# Designing a nanobody against an Aequorivita HU domain-containing protein

Target, an HU domain-containing protein from Aequorivita: MFPFKLTQKKDTLKTQEHFYYATAIKVGSLEEEVLIASLSERSKLHPVDCERLLYHLADLMGETLMEGKTVSLPNLGIFRATISSKGVAAPKDFKKEFIKGLKIAFLPHKRMKAKMKAVQFKEIRR

Starting nanobody, numbered sequentially: QVKLEESGGGLVQAGRSLRLSCAASEHISSNYWLGWFRQAPGKERESVAVIRISSGLKSYADSVKGRFTISRDNAKKTLYLQMNSLKPEDTAVYYCAALGFSKNFGFSWGQGTQVTVSS

Predicted starting complex, target first:
Amino acid sequence: MFPFKLTQKKDTLKTQEHFYYATAIKVGSLEEEVLIASLSERSKLHPVDCERLLYHLADLMGETLMEGKTVSLPNLGIFRATISSKGVAAPKDFKKEFIKGLKIAFLPHKRMKAKMKAVQFKEIRR
Amino acid sequence: QVKLEESGGGLVQAGRSLRLSCAASEHISSNYWLGWFRQAPGKERESVAVIRISSGLKSYADSVKGRFTISRDNAKKTLYLQMNSLKPEDTAVYYCAALGFSKNFGFSWGQGTQVTVSS
């Protein structure tokens, strides 16, 4: 179940009206040591091999994204780098220094999206 | 390469305990696991216990869970294996290992120490 709470927010269209919206509750994280142990148990791979796999996967993904290529992970989705910069009025005025950097964008695999749609919600009250 | 030296092996009766030690020649990076492996005659080397340096996460072979405990002393650069309730099937050469996971990594092994458990 996905836990949520109700949060009151002011409507941008009206100065004195307020509405309640569902907001997520941060209940914790799957930290790397528990992740490694869990992957080892599920896959039957030795925990050292699980960490080596994750390390090299991260390195390969980073190198691939830096080249402007996408990374398609089975059952997880597609990663790509997106670029941002300040704008200029004409192409001749553009300088590489205007590039703000790269961000990683993620497109979830349909199997992951299906899990999100099948979720049950639980309101957490005081 | 880090040099590893095991000690503490020997002949022991079933049901008794031994403590193995592994001294490292230098400080081991947080990019490593440390572990104990063993090899019985005619069998392949198998993992016994490993510990993740950065987090202290431990993992044991099913055959030794509840009987063996891995630990380390960072100040002394020493890895230990406490082996309780020893059984004849624990008889093997025990190896200490430093198991890296970063790019271009190889494993470092000790020379091994014999453990013999008599019935």
């Amino acid at each position: 179940m996905f836990p949520f709470k109700l949060t009151q927010k002011k409507d941008t269209l009206k100065t004195q009206e307020h509405f309640y919206y569902a907001t997520a509750i941060k209940v914790g994280s799957l930290e790397e040591e528990v992740l490694i142990a869990s992957l080892s148990e599920r896959s039957k791979l030795h925990p050292v091999d699980c960490e080596r796999l994750l390390y090299h996967l991260a390195d390969l993904m980073g190198e691939t994204l830096m080249e402007g290529k996408t990374v398609s992970l089975p059952n997880l989705g597609i990663f790509r780098a997106t670029i941002s910069s300040k704008g200029v009025a004409a192409p001749k005025d553009f300088k590489k220094e205007f590039i703000k950097g790269l961000k990683i964008a993620f497109l979830p695999h349909k199997r992951m999206k299906a899990k999100m749609k099948a979720v049950q919600f639980k309101e957490i009250r005081r | 390469q880090v040099k590893l030296e095991e000690s503490g092996g020997g002949l022991v009766q079933a049901g008794r305990s031994l403590r193995l030690s592994c001294a490292a020649s230098e400080h081991i990076s947080s990019n490593y696991w440390l572990g104990w492996f063993r090899q019985a005659p005619g069998k392949e080397r198998e993992s016994v216990a490993v510990i993740r340096i950065s987090s202290g996460l431990k993992s044991y072979a099913d055959s030794v869970k509840g009987r063996f405990t891995i630990s380390r002393d960072n100040a002394k650069k020493t890895l230990y294996l406490q082996m309780n309730s020893l059984k004849p099937e624990d008889t093997a050469v025990y190896y200490c290992a430093a198991l890296g996971f970063s790019k271009n990594f190889g494993f470092s092994w000790g020379q091994g120490t014999q453990v013999t458990v008599s019935s």

Every structure here, and every rise or fall in binding, is computed rather than measured.

## Arg52Tyr, Ser102Asp, Phe107Glu

The binder's Arg52, in CDR2, forms salt bridges with target Glu32 and Glu51 and rests on Ile36. In CDR3, Ser102 meets target Tyr55 and Phe107 grazes target Arg52. True or false: these mutations weaken predicted binding.

Result: True, and greatly, with no reliable binding pose. Tyrosine cannot supply the positive charge that paired with the glutamates, a likely contributor. The starting design remains the parent sequence.

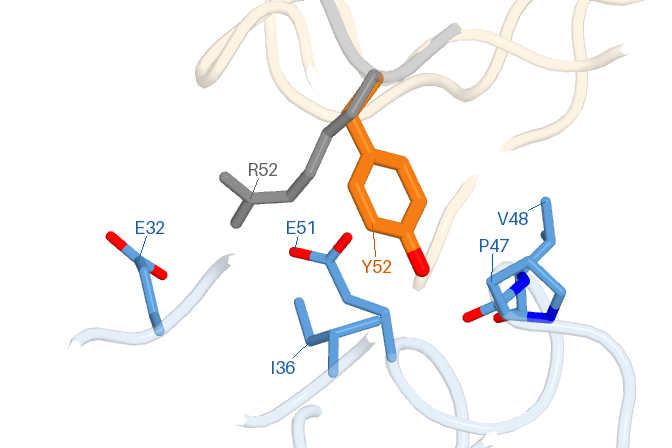
Arg52Tyr overlaid on the parent's pose near target Glu32, Ile36 and Glu51, with the old side chain gray, the new one orange and target residues blue. Only one of the repeated predictions is pictured each time, with dashes for its possible hydrogen bonds; the discussion ignores those that don't recur across predictions.

## Arg52Trp, Ser55Gly, Phe105Ile

Near the binder's Arg52, Ser55 touches target Glu33, while Phe105 in CDR3 lies against target Arg52. What is the net effect of mutating them together?

Result: A large predicted loss, and the placement is uncertain. Tryptophan offers bulk but no charge, and glycine removes the side chain that met Glu33.

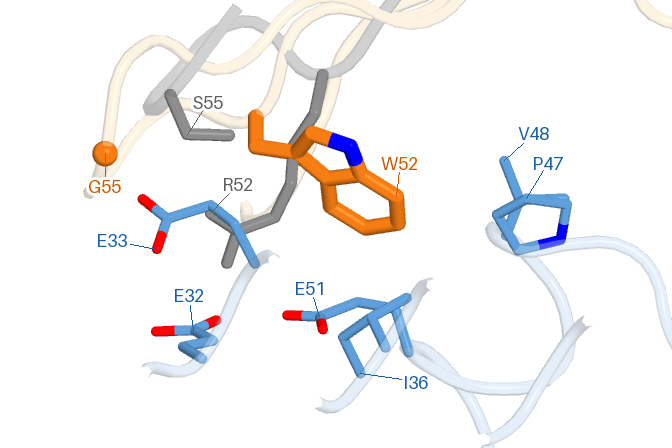
Arg52Trp and Ser55Gly near target Glu32, Glu33 and Glu51.

## Val50Ala, Arg52Tyr, Leu57Ile, Phe105Tyr

In the binder's CDR2, Val50 contacts target His46 and Leu57 covers Glu33 and Ala37. Arg52 and Phe105 have their original contacts. My budget covers only improvements. Does this design qualify?

Result: It doesn't. Predicted binding falls steeply, without a dependable pose. The missing arginine is again a suspect, though the other mutations may contribute.

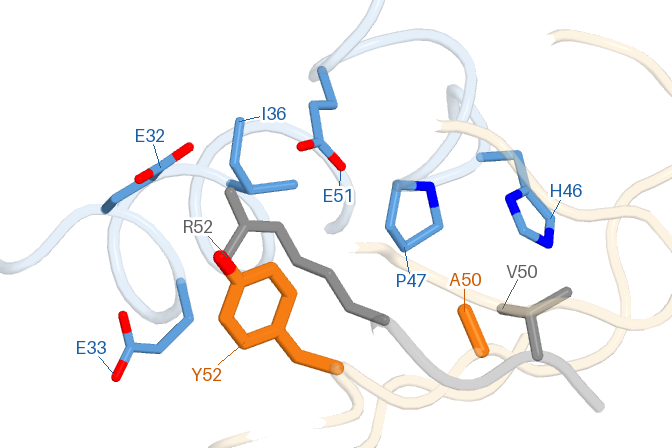
Arg52Tyr and Val50Ala near target Glu32, His46 and Glu51.

## Arg52Leu, Leu99Val, Lys103Asn, Phe107Tyr

This design replaces the binder's salt-bridging Arg52 and, in CDR3, Leu99 (against target Val48), Lys103 (brushing Tyr55 and His56) and the lightly engaged Phe107. My colleague expects poorer binding. Is that so?

Result: Yes, far poorer by prediction, with no trustworthy pose. Leucine could suit hydrophobic Ile36 but would leave the target's glutamates without their partner.

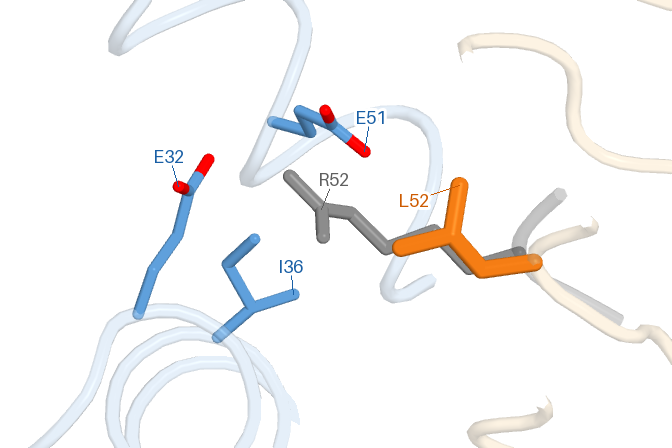
Arg52Leu near target Glu32, Ile36 and Glu51.

## Trp33Val, Gly100Trp

The binder's Trp33, in CDR1, lies across target Ile36, Pro47 and Val48 and hydrogen-bonds to Glu51. Gly100 in CDR3 skims target Arg52. True or false: this pair lowers expected binding.

Result: True, by a wide margin, and the pose is unresolved. Valine lacks tryptophan's broad ring and hydrogen-bonding NH. Replacing glycine may also restrict the loop.

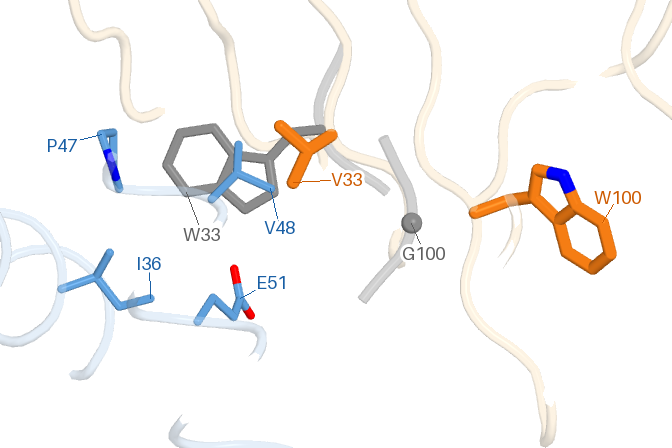
Trp33Val and Gly100Trp overlaid on the parent's pose, with target Ile36, Pro47, Val48 and Glu51.

## Arg52Tyr, Leu57Tyr

The binder's Arg52 and Leu57 both meet the helical stretch from target Glu32 to Ala37. What is the net effect of making both tyrosine?

Result: A heavy predicted loss, with no convincing pose. Every Arg52Tyr design so far fares this way, which points to the lost charge without isolating it.

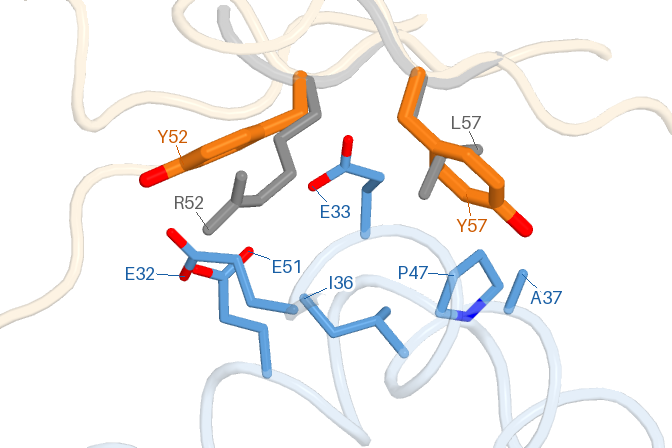
Arg52Tyr and Leu57Tyr overlaid on the parent's pose near target Glu32, Glu33, Ala37 and Glu51.

## Val50Met, Leu57Ile

These mutations keep hydrophobic side chains where binder Val50 meets target His46 and Leu57 meets Glu33 and Ala37. If I fund only gains, does this design qualify?

Result: No. Expected binding drops sharply and no pose is credible. Shape may matter, since methionine is longer than valine and isoleucine branches closer to the backbone than leucine.

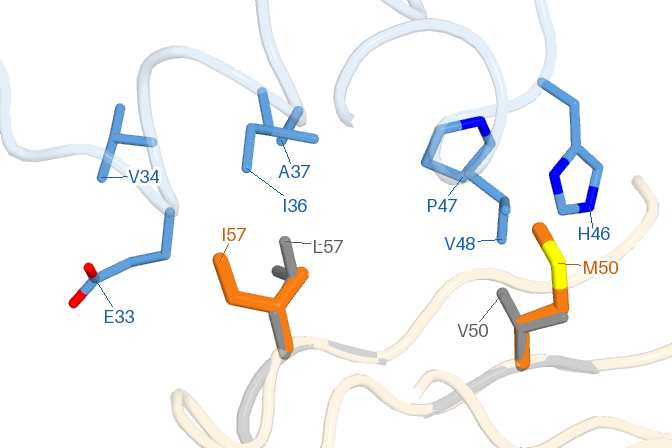
Leu57Ile and Val50Met overlaid on the parent's pose near target Glu33, Ala37 and His46.

## Tyr32His, Ile53Val, Phe105Asp

Binder Tyr32 (CDR1) and Ile53 (CDR2) make no lasting target contact, while Phe105 leans on target Arg52. Does this design bind more poorly, as my colleague thinks?

Result: No, it is predicted to bind more strongly and becomes the parent sequence. Asp105 forms a salt bridge with target Arg52 and both touches and hydrogen-bonds to His56. Binder Leu57 also reaches target Ile36. The charge pairing is the likeliest explanation, as His32 and Val53 still lack steady contacts.

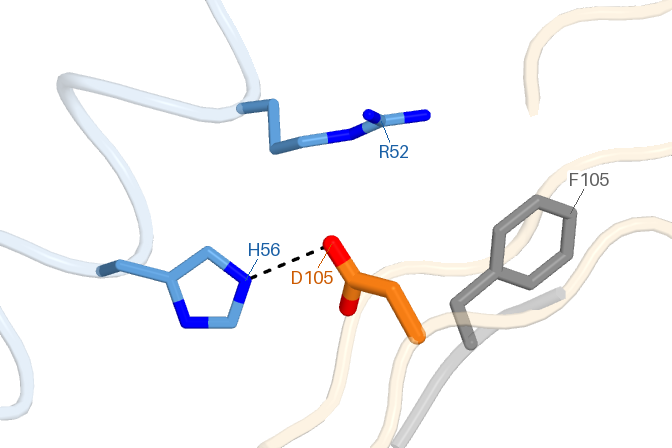
Phe105Asp with target Arg52 and His56.

## Ser55Leu, Leu57Thr, Ser102Gly

Binder Ser55 touches target Glu33, Leu57 covers Glu33 and Ile36, and Ser102 now only brushes Tyr55 and His56. True or false: these mutations make a weaker predicted binder.

Result: True, much weaker, with no secure pose. Leucine may sit poorly beside charged Glu33, and threonine offers less hydrophobic surface to Ile36.

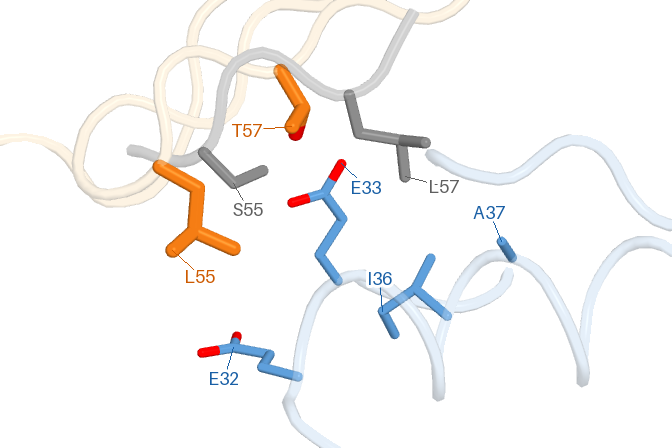
Leu57Thr and Ser55Leu near target Glu32, Glu33, Ile36 and Ala37.

## Leu99Ile, Phe107Tyr

In the parent sequence, Leu99 rests against target Arg52 and Phe107 grazes it. What is the net effect of this pair?

Result: A predicted gain, and both mutations carry forward. Ile99 settles on target Val48, while Tyr107 lightly touches Val48 and Arg52. Binder Phe101 gains a backbone hydrogen bond to target His56 as Asp105 loses its own bond there. CDR3 may fit better, but the contacts do not single out a cause.

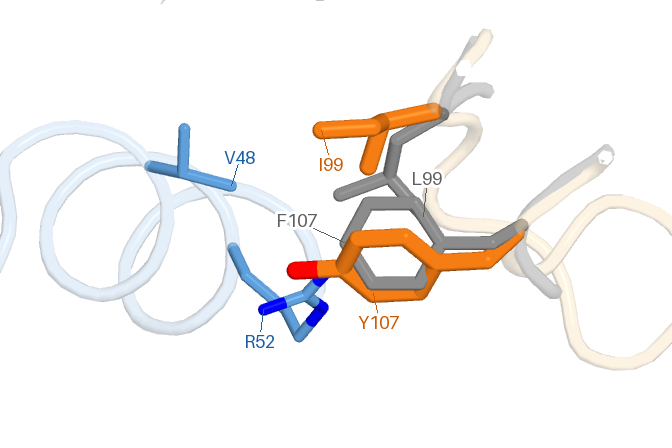
Leu99Ile and Phe107Tyr with target Val48 and Arg52.

## Trp33Arg, Leu57Ile, Ile99Val

Binder Trp33 covers target Pro47 and Val48 and bonds to Glu51, Leu57 touches Glu33, and Ile99 meets Val48. With money only for better binders, does this design qualify?

Result: It doesn't. Modelled binding plunges and the pose is doubtful. Arginine could pair with Glu51 but is a poor substitute for a ring on hydrophobic surface. Ile57 and Val99 also appear in earlier losses, so the cause is unsettled.

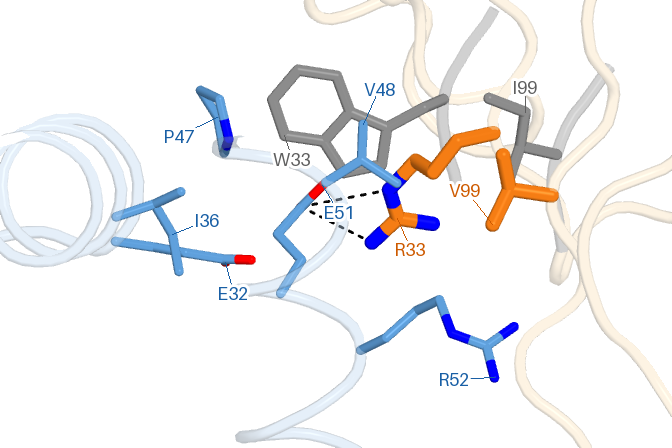
Trp33Arg and Ile99Val near target Pro47, Val48 and Glu51.

## Arg52Glu, Ser59Tyr, Tyr107His

Binder Arg52 still bridges target Glu32 and Glu51, Ser59 in CDR2 touches Pro47, and Tyr107 skims Val48 and target Arg52. My colleague suspects these mutations hurt binding. Do you agree?

Result: Yes, the predicted decline is large, with no reliable placement. Glutamate at binder position 52 would face like charges, probably turning attraction into repulsion.

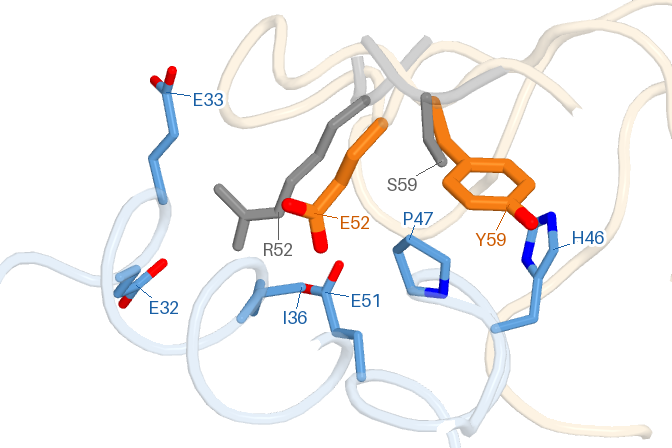
Arg52Glu and Ser59Tyr overlaid on the parent's pose near target Glu32, Pro47 and Glu51.

## Asn31Leu, Leu34Met, Gly100Arg, Lys103Arg

Binder Asn31 and Leu34 in CDR1 have no steady target contact, nor does Lys103 now, and Gly100 grazes target Arg52. True or false: this design weakens computed binding.

Result: False. It binds more strongly by prediction and becomes the parent sequence. Arg103 forms salt bridges with target Asp59 and Glu63, while the other new residues make no lasting contact. Arginine's broad charged tip plausibly spans these acids better than lysine's, though it is not tested alone.

Binder Ile99 also shifts from target Val48 to Arg52, Phe101's backbone hydrogen bond moves from His56 to Tyr55, and Asp105 gains one to target Arg52.

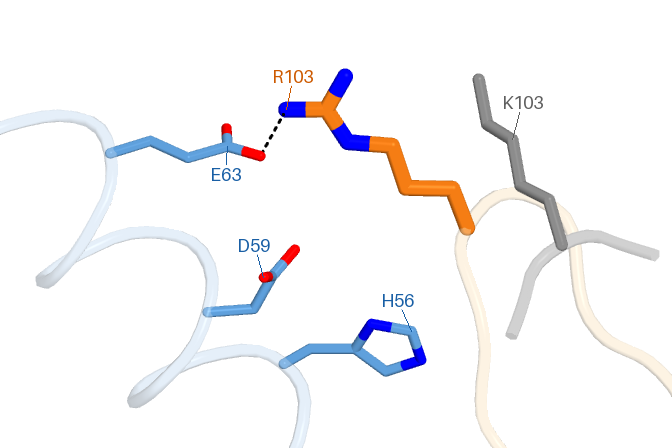
Lys103Arg with target His56, Asp59 and Glu63.

## Leu31Ile, His32Phe, Leu57Trp, Asp105Phe

Binder Leu31 has no steady contact, His32 brushes target Tyr55, Leu57 covers Glu33 and Ile36, and Asp105 bonds to target Arg52 and His56. What is the net effect of replacing them?

Result: A predicted loss. Phe32 rests on target Tyr55 and Trp57 on Glu33, Ala37 and Pro47, but Ile31 and Phe105 make no steady contact. Binder Phe101 also loses its bond to Tyr55. The added aromatic contacts apparently cannot repay the lost polar ones.

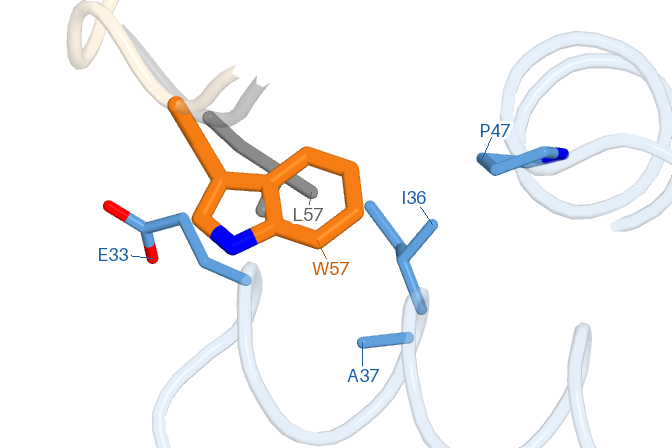
Leu57Trp with target Glu33, Ile36, Ala37 and Pro47.

## Arg103Gln, Asp105Glu

Binder Arg103 pairs with target Asp59 and Glu63, and Asp105 with Arg52 and His56. I can afford only variants that improve binding. Does this one qualify?

Result: No, predicted binding goes down. Uncharged Gln103 only brushes target His56 and Glu63. Glu105 keeps its charge yet merely grazes target Arg52, suggesting that aspartate's shorter length matters. Either mutation could explain the loss.

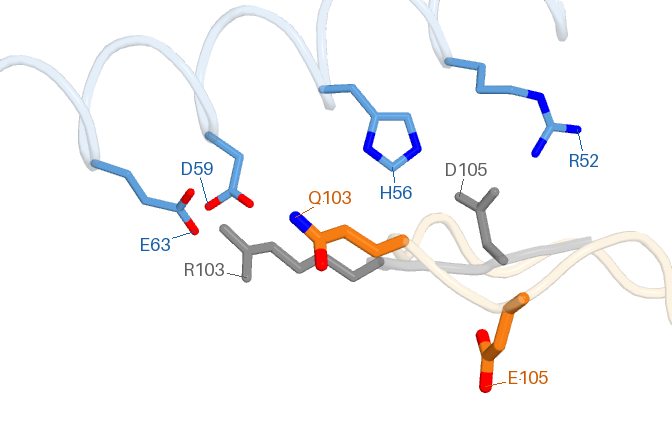
Arg103Gln and Asp105Glu with target Arg52, His56, Asp59 and Glu63.

## What the target wants

The best design carries Asn31Leu, Tyr32His, Leu34Met, Ile53Val, Leu99Ile, Gly100Arg, Lys103Arg, Phe105Asp and Phe107Tyr. It has a confidently modelled interface and is predicted to bind far better than the start.

Final nanobody: QVKLEESGGGLVQAGRSLRLSCAASEHISSLHWMGWFRQAPGKERESVAVIRVSSGLKSYADSVKGRFTISRDNAKKTLYLQMNSLKPEDTAVYYCAAIRFSRNDGYSWGQGTQVTVSS

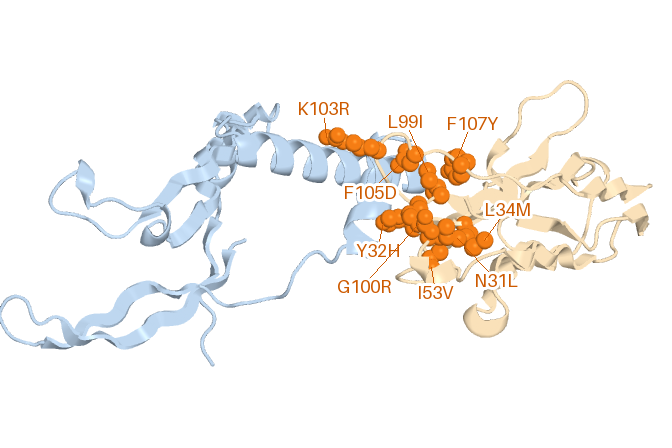
The final complex, with the target pale blue, the binder pale orange and side chains that differ from the start as orange spheres.

The predictions favor complementary charges on this mostly helical site: binder Arg52 for target Glu32 and Glu51, Arg103 for Asp59 and Glu63, and a short acid, Asp105, for target Arg52 and His56.

They also favor keeping binder Trp33 over target Pro47 and Val48, bonded to Glu51. Binder Val50 and framework Ser47 meet target His46, Ser55 and Leu57 meet the Glu33 helix, Ile99 rests on target Arg52, and aromatic Phe101 spans Val48 to Tyr55.

Although mutations always come in groups, the predictions argue against replacing binder Arg52 or Trp33, putting isoleucine or threonine at binder position 57, or giving up the salt bridges at positions 103 and 105.